# Designing a minibinder against Streptomyces excisionase

The target is excisionase from Streptomyces, possibly a single domain of it: MAVPIPESLAVPSVLVSIDEAHGLLRGTPYEPSKSTIRRWIPRHGMFVRRIDGCDYVGMDELVTAHREETAARLRAAARKRERSKS

The starting binder is: SELEKIEELLDEMEEIVEKLSKSDDPYEKRKLIRNGYNALAKVIELLEEEPDIDEEDAEKIVETAEEALDKFAEEMIELAS

Predicted structure:
Amino acid sequence: MAVPIPESLAVPSVLVSIDEAHGLLRGTPYEPSKSTIRRWIPRHGMFVRRIDGCDYVGMDELVTAHREETAARLRAAARKRERSKS
Amino acid sequence: SELEKIEELLDEMEEIVEKLSKSDDPYEKRKLIRNGYNALAKVIELLEEEPDIDEEDAEKIVETAEEALDKFAEEMIELAS
């Protein structure tokens, strides 16, 4: 269950735990493991909030990281194709 | 041909983007977004496997697919806000 950002913040965002993040991305291509999501945190500069002993990230940052990881796979596919033609 | 299959998938992705821009139903939008990501995954797989797609076509495929990907992500973020 997501933890909403307090009403006083200028940009509303939904917080999700690492477990919730994994569940939200289940069924998508390249479904990331929890450890993969944790690796995205430093790689993509994601902000982490620790609440009651659990790590939470913003839903918008999570989706952006997933998009960037997907785009990287697309570009890698084009590069692998190019190398096999040479 | 794999190029023809890729072009059909890219057309599907563009149709999904169009439907997303017109939809006000969060449930429909979530399904459209998931379908868009799944179509993109198929493009990635086919692009990896087809050595006969030339560099110019591959670059166009990447550009078109990334434009749709950006729209899918923007819509997913909007649904969360």
């Amino acid at each position: 269950m997501a933890v909403p950002i307090p009403e006083s913040l200028a940009v509303p965002s939904v917080l999700v735990s690492i477990d919730e993040a994994h569940g939200l991305l289940r069924g998508t291509p390249y479904e990331p493991s929890k450890s993969t999501i944790r690796r995205w945190i430093p790689r993509h500069g994601m902000f982490v909030r620790r609440i009651d002993g659990c790590d939470y990230v913003g839903m918008d940052e999570l989706v952006t990281a997933h998009r960037e990881e997907t785009a990287a796979r697309l570009r890698a596919a084009a590069r692998k194709r190019e190398r096999s033609k040479s | 041909s794999e190029l023809e299959k890729i072009e059909e998938l890219l057309d599907e992705m563009e149709e999904i983007v169009e439907k997303l821009s017109k939809s006000d139903d969060p449930y429909e939008k979530r399904k459209l977004i998931r379908n868009g990501y799944n179509a993109l995954a198929k493009v990635i797989e086919l692009l990896e496997e087809e050595p006969d797609i030339d560099e110019e076509d591959a670059e166009k495929i990447v550009e078109t697919a990334e434009e749709a990907l950006d729209k899918f992500a923007e819509e997913m973020i909007e649904l969360a806000s």

All structures and binding changes described here are computed predictions, not laboratory measurements.

## The helical face around target R67 and L74

Variant 1 carries I44F and D70E, and its predicted binding to the target gets worse. On binder helix 2, I44 lies against target Y30, R73 and L74, whereas phenylalanine loses Y30. On binder helix 3, D70 forms a salt bridge with target R67, which the longer glutamate merely rests against. Either the bulky ring or the lost charge pair could be responsible. The starting design remains the parent sequence, the one on which new edits are made.

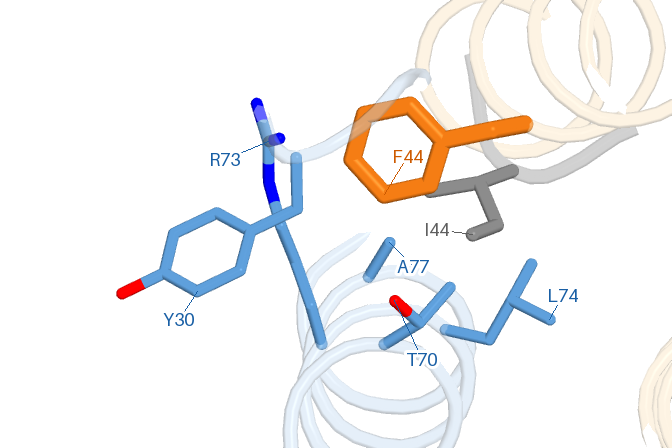
I44F near target Y30, R73 and L74, with the old side chain gray, the new one orange and target residues blue. The close-ups each come from a single predicted structure, whose polar contacts are dashed; the text goes by what most predictions agree on, which may be fewer bonds.

In the model, variant 2, E55R with L69A, appears to compromise binding. On binder helix 3, R55 turns a like-charge approach to target E82 into a salt bridge. However, binder L69 covers target R67, T70 and A71, while alanine only grazes R67. The lost packing plausibly outweighs the new charge pair.

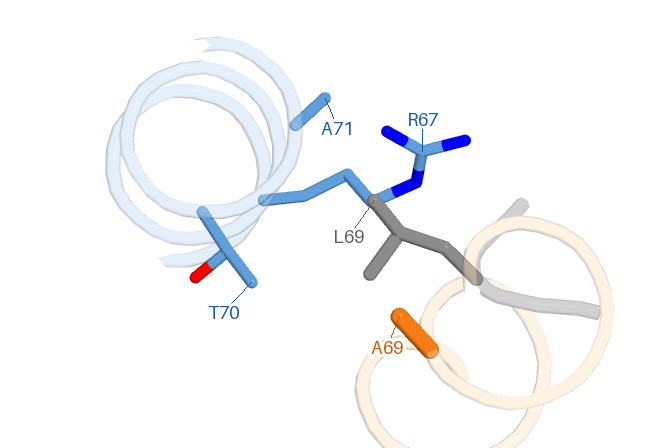
L69A beside target R67, T70 and A71.

Consider variant 3, N38H with I44L. Relative to the parent sequence, predicted affinity is essentially unchanged, so neither edit is kept. On binder helix 2, H38 gives up faint contacts with target G27 and P29. Binder L44 holds target R73 and L74 but loses Y30, suggesting that this loss alone need not be costly.

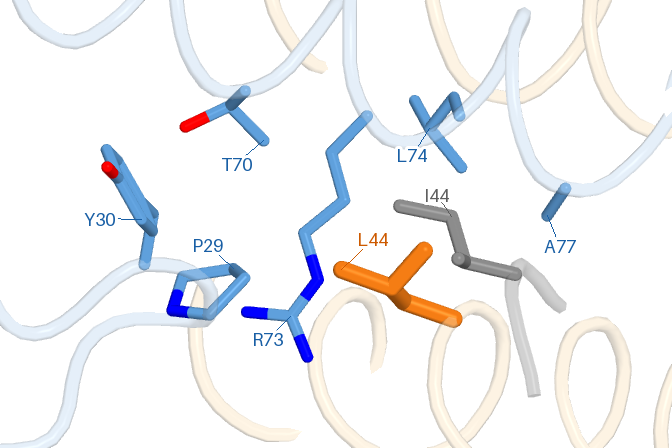
I44L among target Y30, R73 and L74.

In silico, variant 4, L47A with E55Q, should leave affinity about the same. Shortening residue 47 on binder helix 2 keeps target A77 but releases A78, which binder A58 now touches. Glutamine removes the like charge near target E82, while binder E48 loses its salt bridge to target K80. These shifts may offset one another.

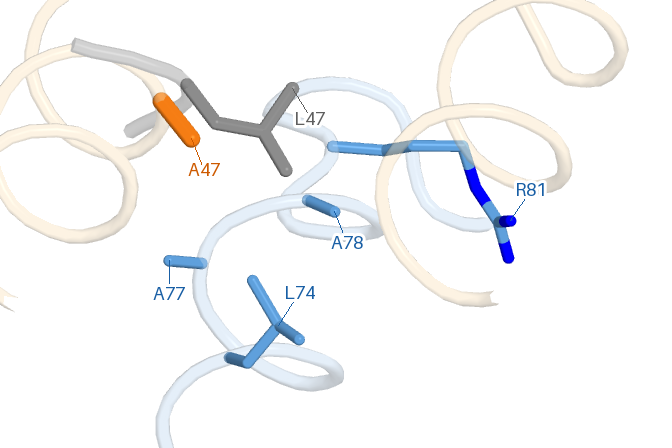
L47A facing target A77 and A78.

With E48W and L69Y, in variant 5, predicted binding gets much worse. On binder helix 2, W48 trades the salt bridge to target K80 for broader packing and a backbone hydrogen bond. Binder Y69 hydrogen-bonds to the backbone of target R67 but leaves T70, and binder A65 parts from target L74. The large rings may disturb how the helices sit together.

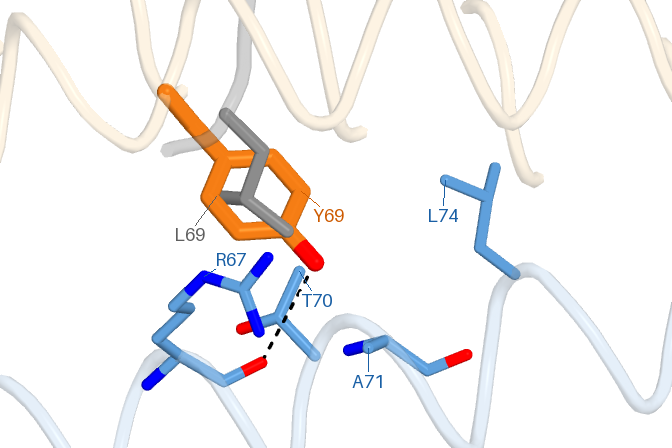
L69Y beside target R67, T70, A71 and L74.

Variant 6, E55L with L69F, appears to weaken modelled binding. Binder L55 only brushes target R81 and E82, while binder F69 exchanges target A71 for H66. Binder A65 again loses target L74, and binder E48 its salt bridge. An aromatic ring may fit position 69 poorly even without a hydroxyl.

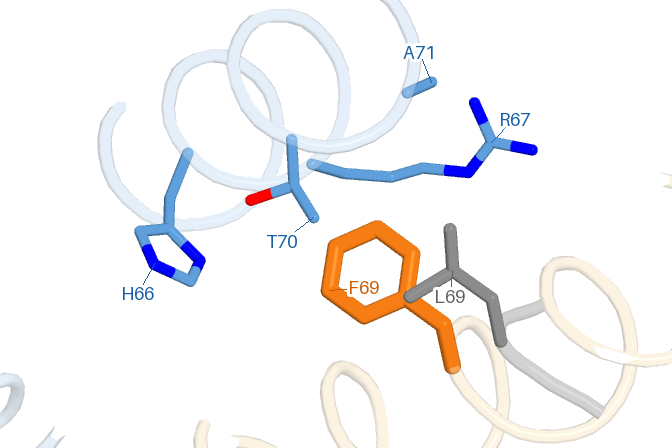
L69F near target H66, R67, T70 and A71.

Take variant 7, N38L with E66Y. Its expected affinity is lower than that of the parent sequence. Binder residue 38 stays marginal, skimming target P29. On binder helix 3, Y66 replaces a salt bridge to target R75 with a hydrogen bond and packing against target A71, L74 and R75. A carboxylate may suit this arginine better than extra surface does.

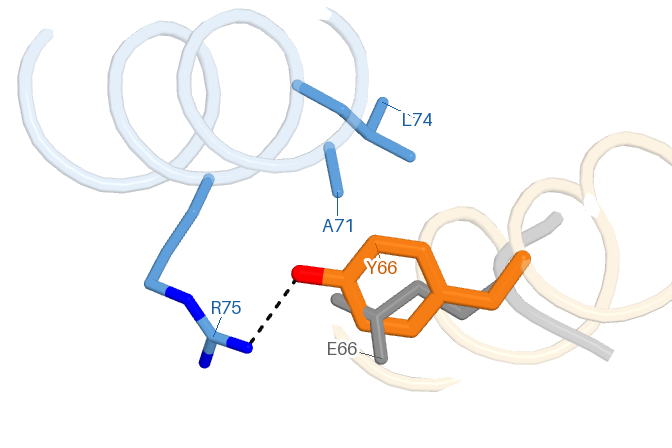
E66Y alongside target A71, L74 and R75.

## The binder's loop and its flanking helices

By computation, variant 8, E50D with M76G, should not appreciably alter affinity. Either acid at binder loop position 50 scarcely reaches target R81. Glycine on binder helix 3 removes the methionine's contact with target V63, while binder Y37 gains target T70. That methionine contact seems dispensable here.

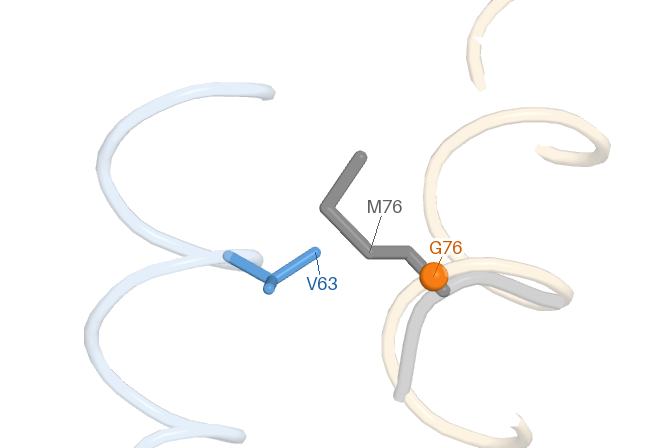
M76G opposite target V63.

When it comes to variant 9, I44Y with D54R, predicted binding gets worse. Binder Y44 keeps the isoleucine's partners and adds target A77, but binder A41, E48 and A65 lose their packing against target Y30, A77 and L74, respectively. In the binder loop, R54 drops a faint contact with target R81. As with phenylalanine, a ring at 44 may crowd its neighbors.

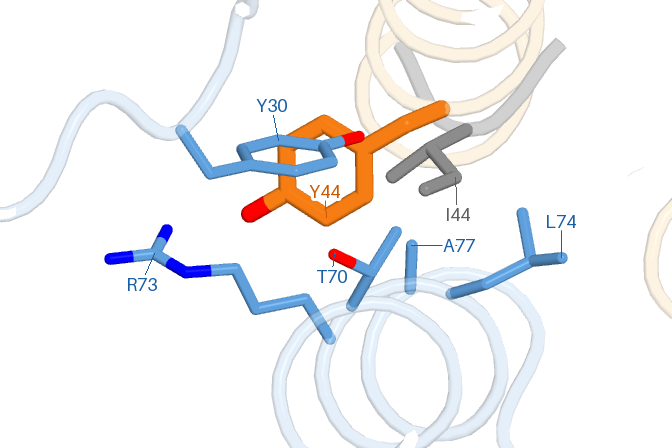
I44Y among target Y30, R73, L74 and A77.

In the model, variant 10, E50D with L69K, appears to compromise binding severely. No reliable arrangement of the complex emerges, so the new contacts cannot be read. Since E50D is tolerated in variant 8, suspicion falls on the lysine, which would replace hydrophobic packing with a positive charge beside target R67.

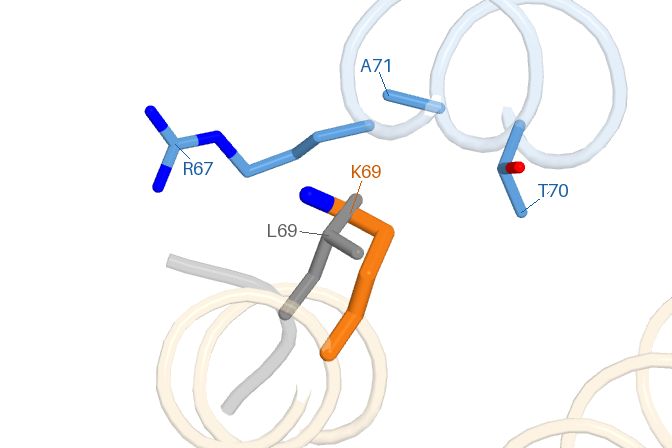
L69K with target R67, T70 and A71.

Consider variant 11, L47M with E55N. Predicted affinity is about level with the parent sequence. Binder M47 retains target A78 but not A77, and binder N55 meets target E82 without repelling it. As in variant 4, these positions seem tolerant, and removing the like charge brings no evident gain.

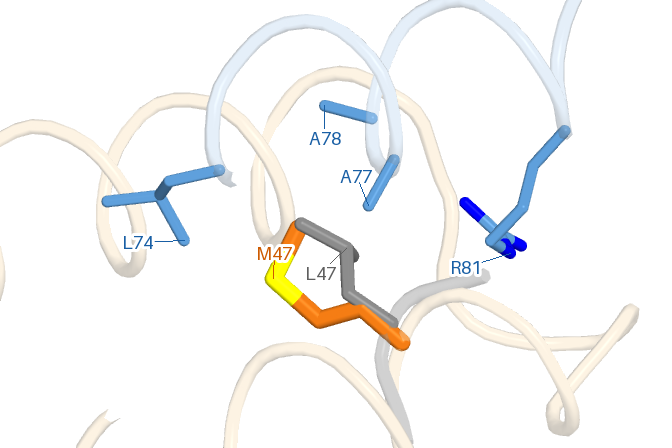
L47M facing target A77 and A78.

In silico, variant 12, P51D with D54S, should make little difference to affinity. Both original binder loop residues only skirt target R81, with the proline also near target K85. Afterward, binder D51 still grazes the arginine and S54 has no stable partner. Binder E48 loses its salt bridge once more, apparently at little cost.

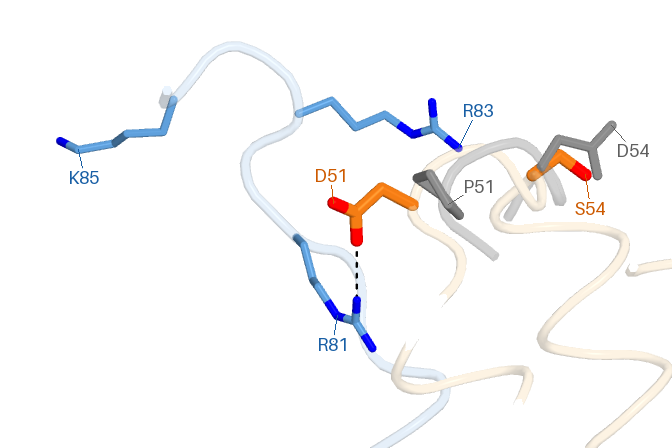
P51D and D54S near target R81, R83 and K85.

## Packing along the target helix from R67 to R81

With I44M and A73S, in variant 13, predicted binding gets better. Binder M44 touches target Y30, R73 and L74, just as isoleucine does, and S73 on binder helix 3 keeps the alanine's contact with target R67. Binder L40, A41 and L47 actually lose some packing, so the contacts do not explain the gain. Flexible methionine may settle more comfortably, but neither edit is tested alone. Both enter the parent sequence.

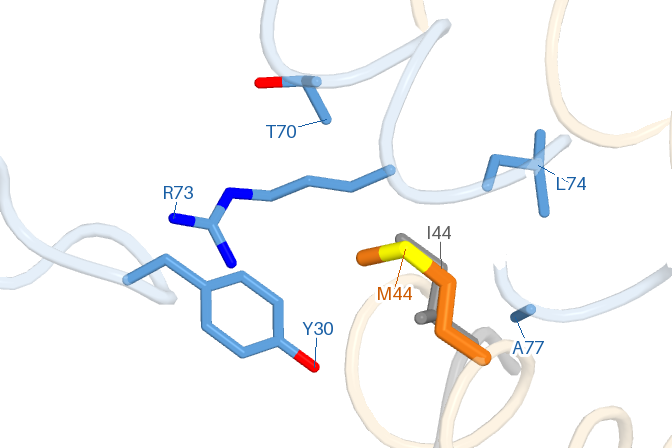
I44M among target Y30, R73 and L74.

Variant 14, P51D with L69D, appears to weaken modelled binding greatly. Binder D51 now forms a salt bridge with target R81, but binder D69 keeps only target T70, abandoning R67 and A71. Given that P51D is tolerated in variant 12, the likelier cause is the cost of stripping water from a carboxylate in the leucine's place.

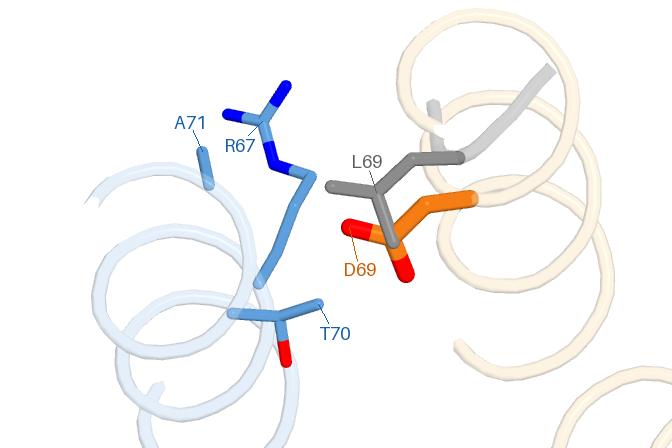
L69D beside target R67, T70 and A71.

Take variant 15, M44I with L47Y. Relative to the parent sequence, computed affinity is lowered. The restored binder I44 touches target Y30 and L74 but misses R73. Binder Y47 extends from target A78 to A77 and R81, adding a backbone hydrogen bond, yet binder A65 loses target L74. This fits a preference for methionine at 44, although the tyrosine could equally be at fault.

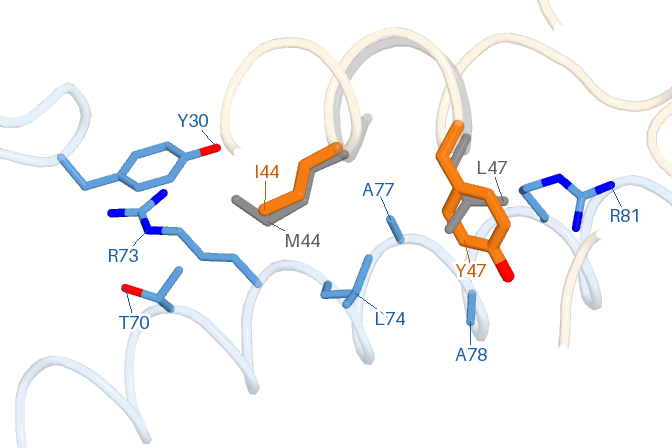
M44I and L47Y with target Y30, R73, L74, A77, A78 and R81.

By computation, variant 16, E48Y with A58G, should lower affinity. Binder Y48 still lies against target A77 and K80 but cannot form the salt bridge. On binder helix 3, G58 nearly loses the alanine's contact with target R81, and glycine may also loosen the helix. Either edit could contribute.

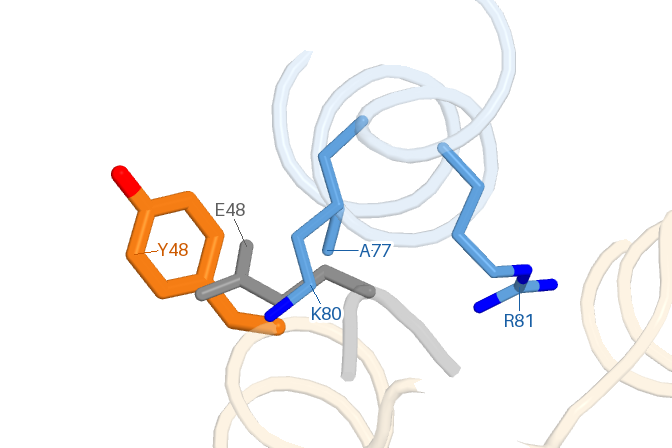
E48Y near target A77, K80 and R81.

## The patch around target M59

As for variant 17, K71E with A80N, predicted binding gets better, and both edits are kept. Near the tip of binder helix 3, N80 retains target M59 and adds L24, while binder I77 also reaches target M59. Binder residue 71 has no stable target contact before or after, though a negative charge may complement this arginine-rich target at a distance. The two contributions cannot be separated.

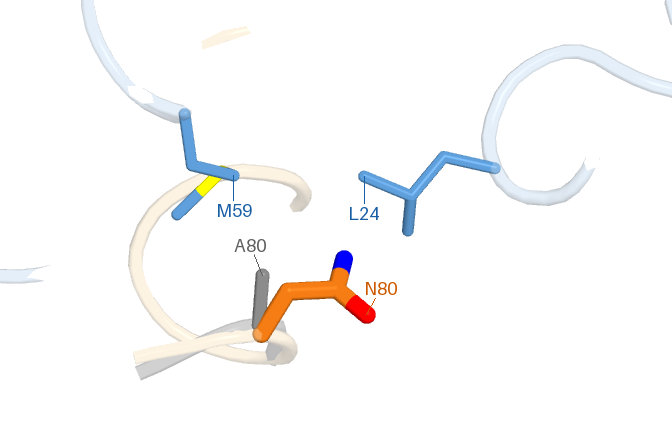
A80N beside target L24 and M59.

## What the target wants from a binder

Variant 17 is the best design overall. It carries I44M, K71E, A73S and A80N and is predicted to bind far better than the start.

Its sequence is: SELEKIEELLDEMEEIVEKLSKSDDPYEKRKLIRNGYNALAKVMELLEEEPDIDEEDAEKIVETAEEALDEFSEEMIELNS

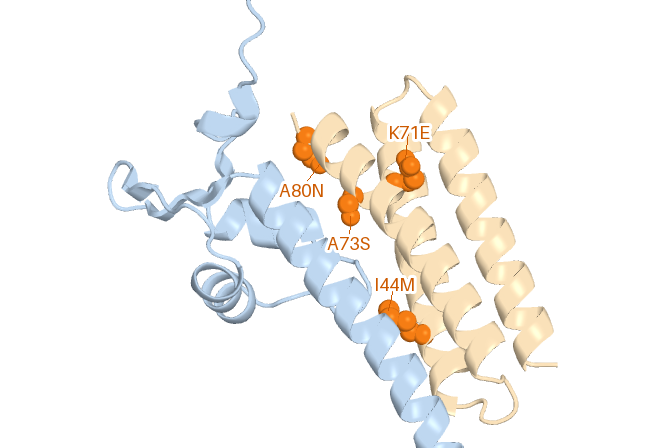
The whole final complex, with the target pale blue, the binder pale orange and side chains that differ from the start as orange spheres.

The predictions favor medium-sized, nonaromatic hydrophobic side chains at the center: binder L69 against target R67, T70 and A71, and binder M44 against target Y30, R73 and L74. Binder L40, V62 and A65 also surround target L74, while binder Y37 and A41 cover the target loop around P29.

Around this core, the favored design keeps binder acids E66 and D70 paired with target R67, and binder E66 with target R75 as well. It has a small side chain, binder S73, against target R67, and extends through binder I77 and N80 to target M59. The salt bridge from binder E48 to target K80 looks less essential, and binder positions 47, 50, 51, 54, 55 and 76 tolerate at least some substitutions.

The predictions disfavor shrinking or charging binder position 69, and every variant with an aromatic ring at 44, 47, 48, 66 or 69 fares worse. Because the edits come in pairs, these preferences are inferences, but they consistently favor side chains that fit over those that simply touch more of the target.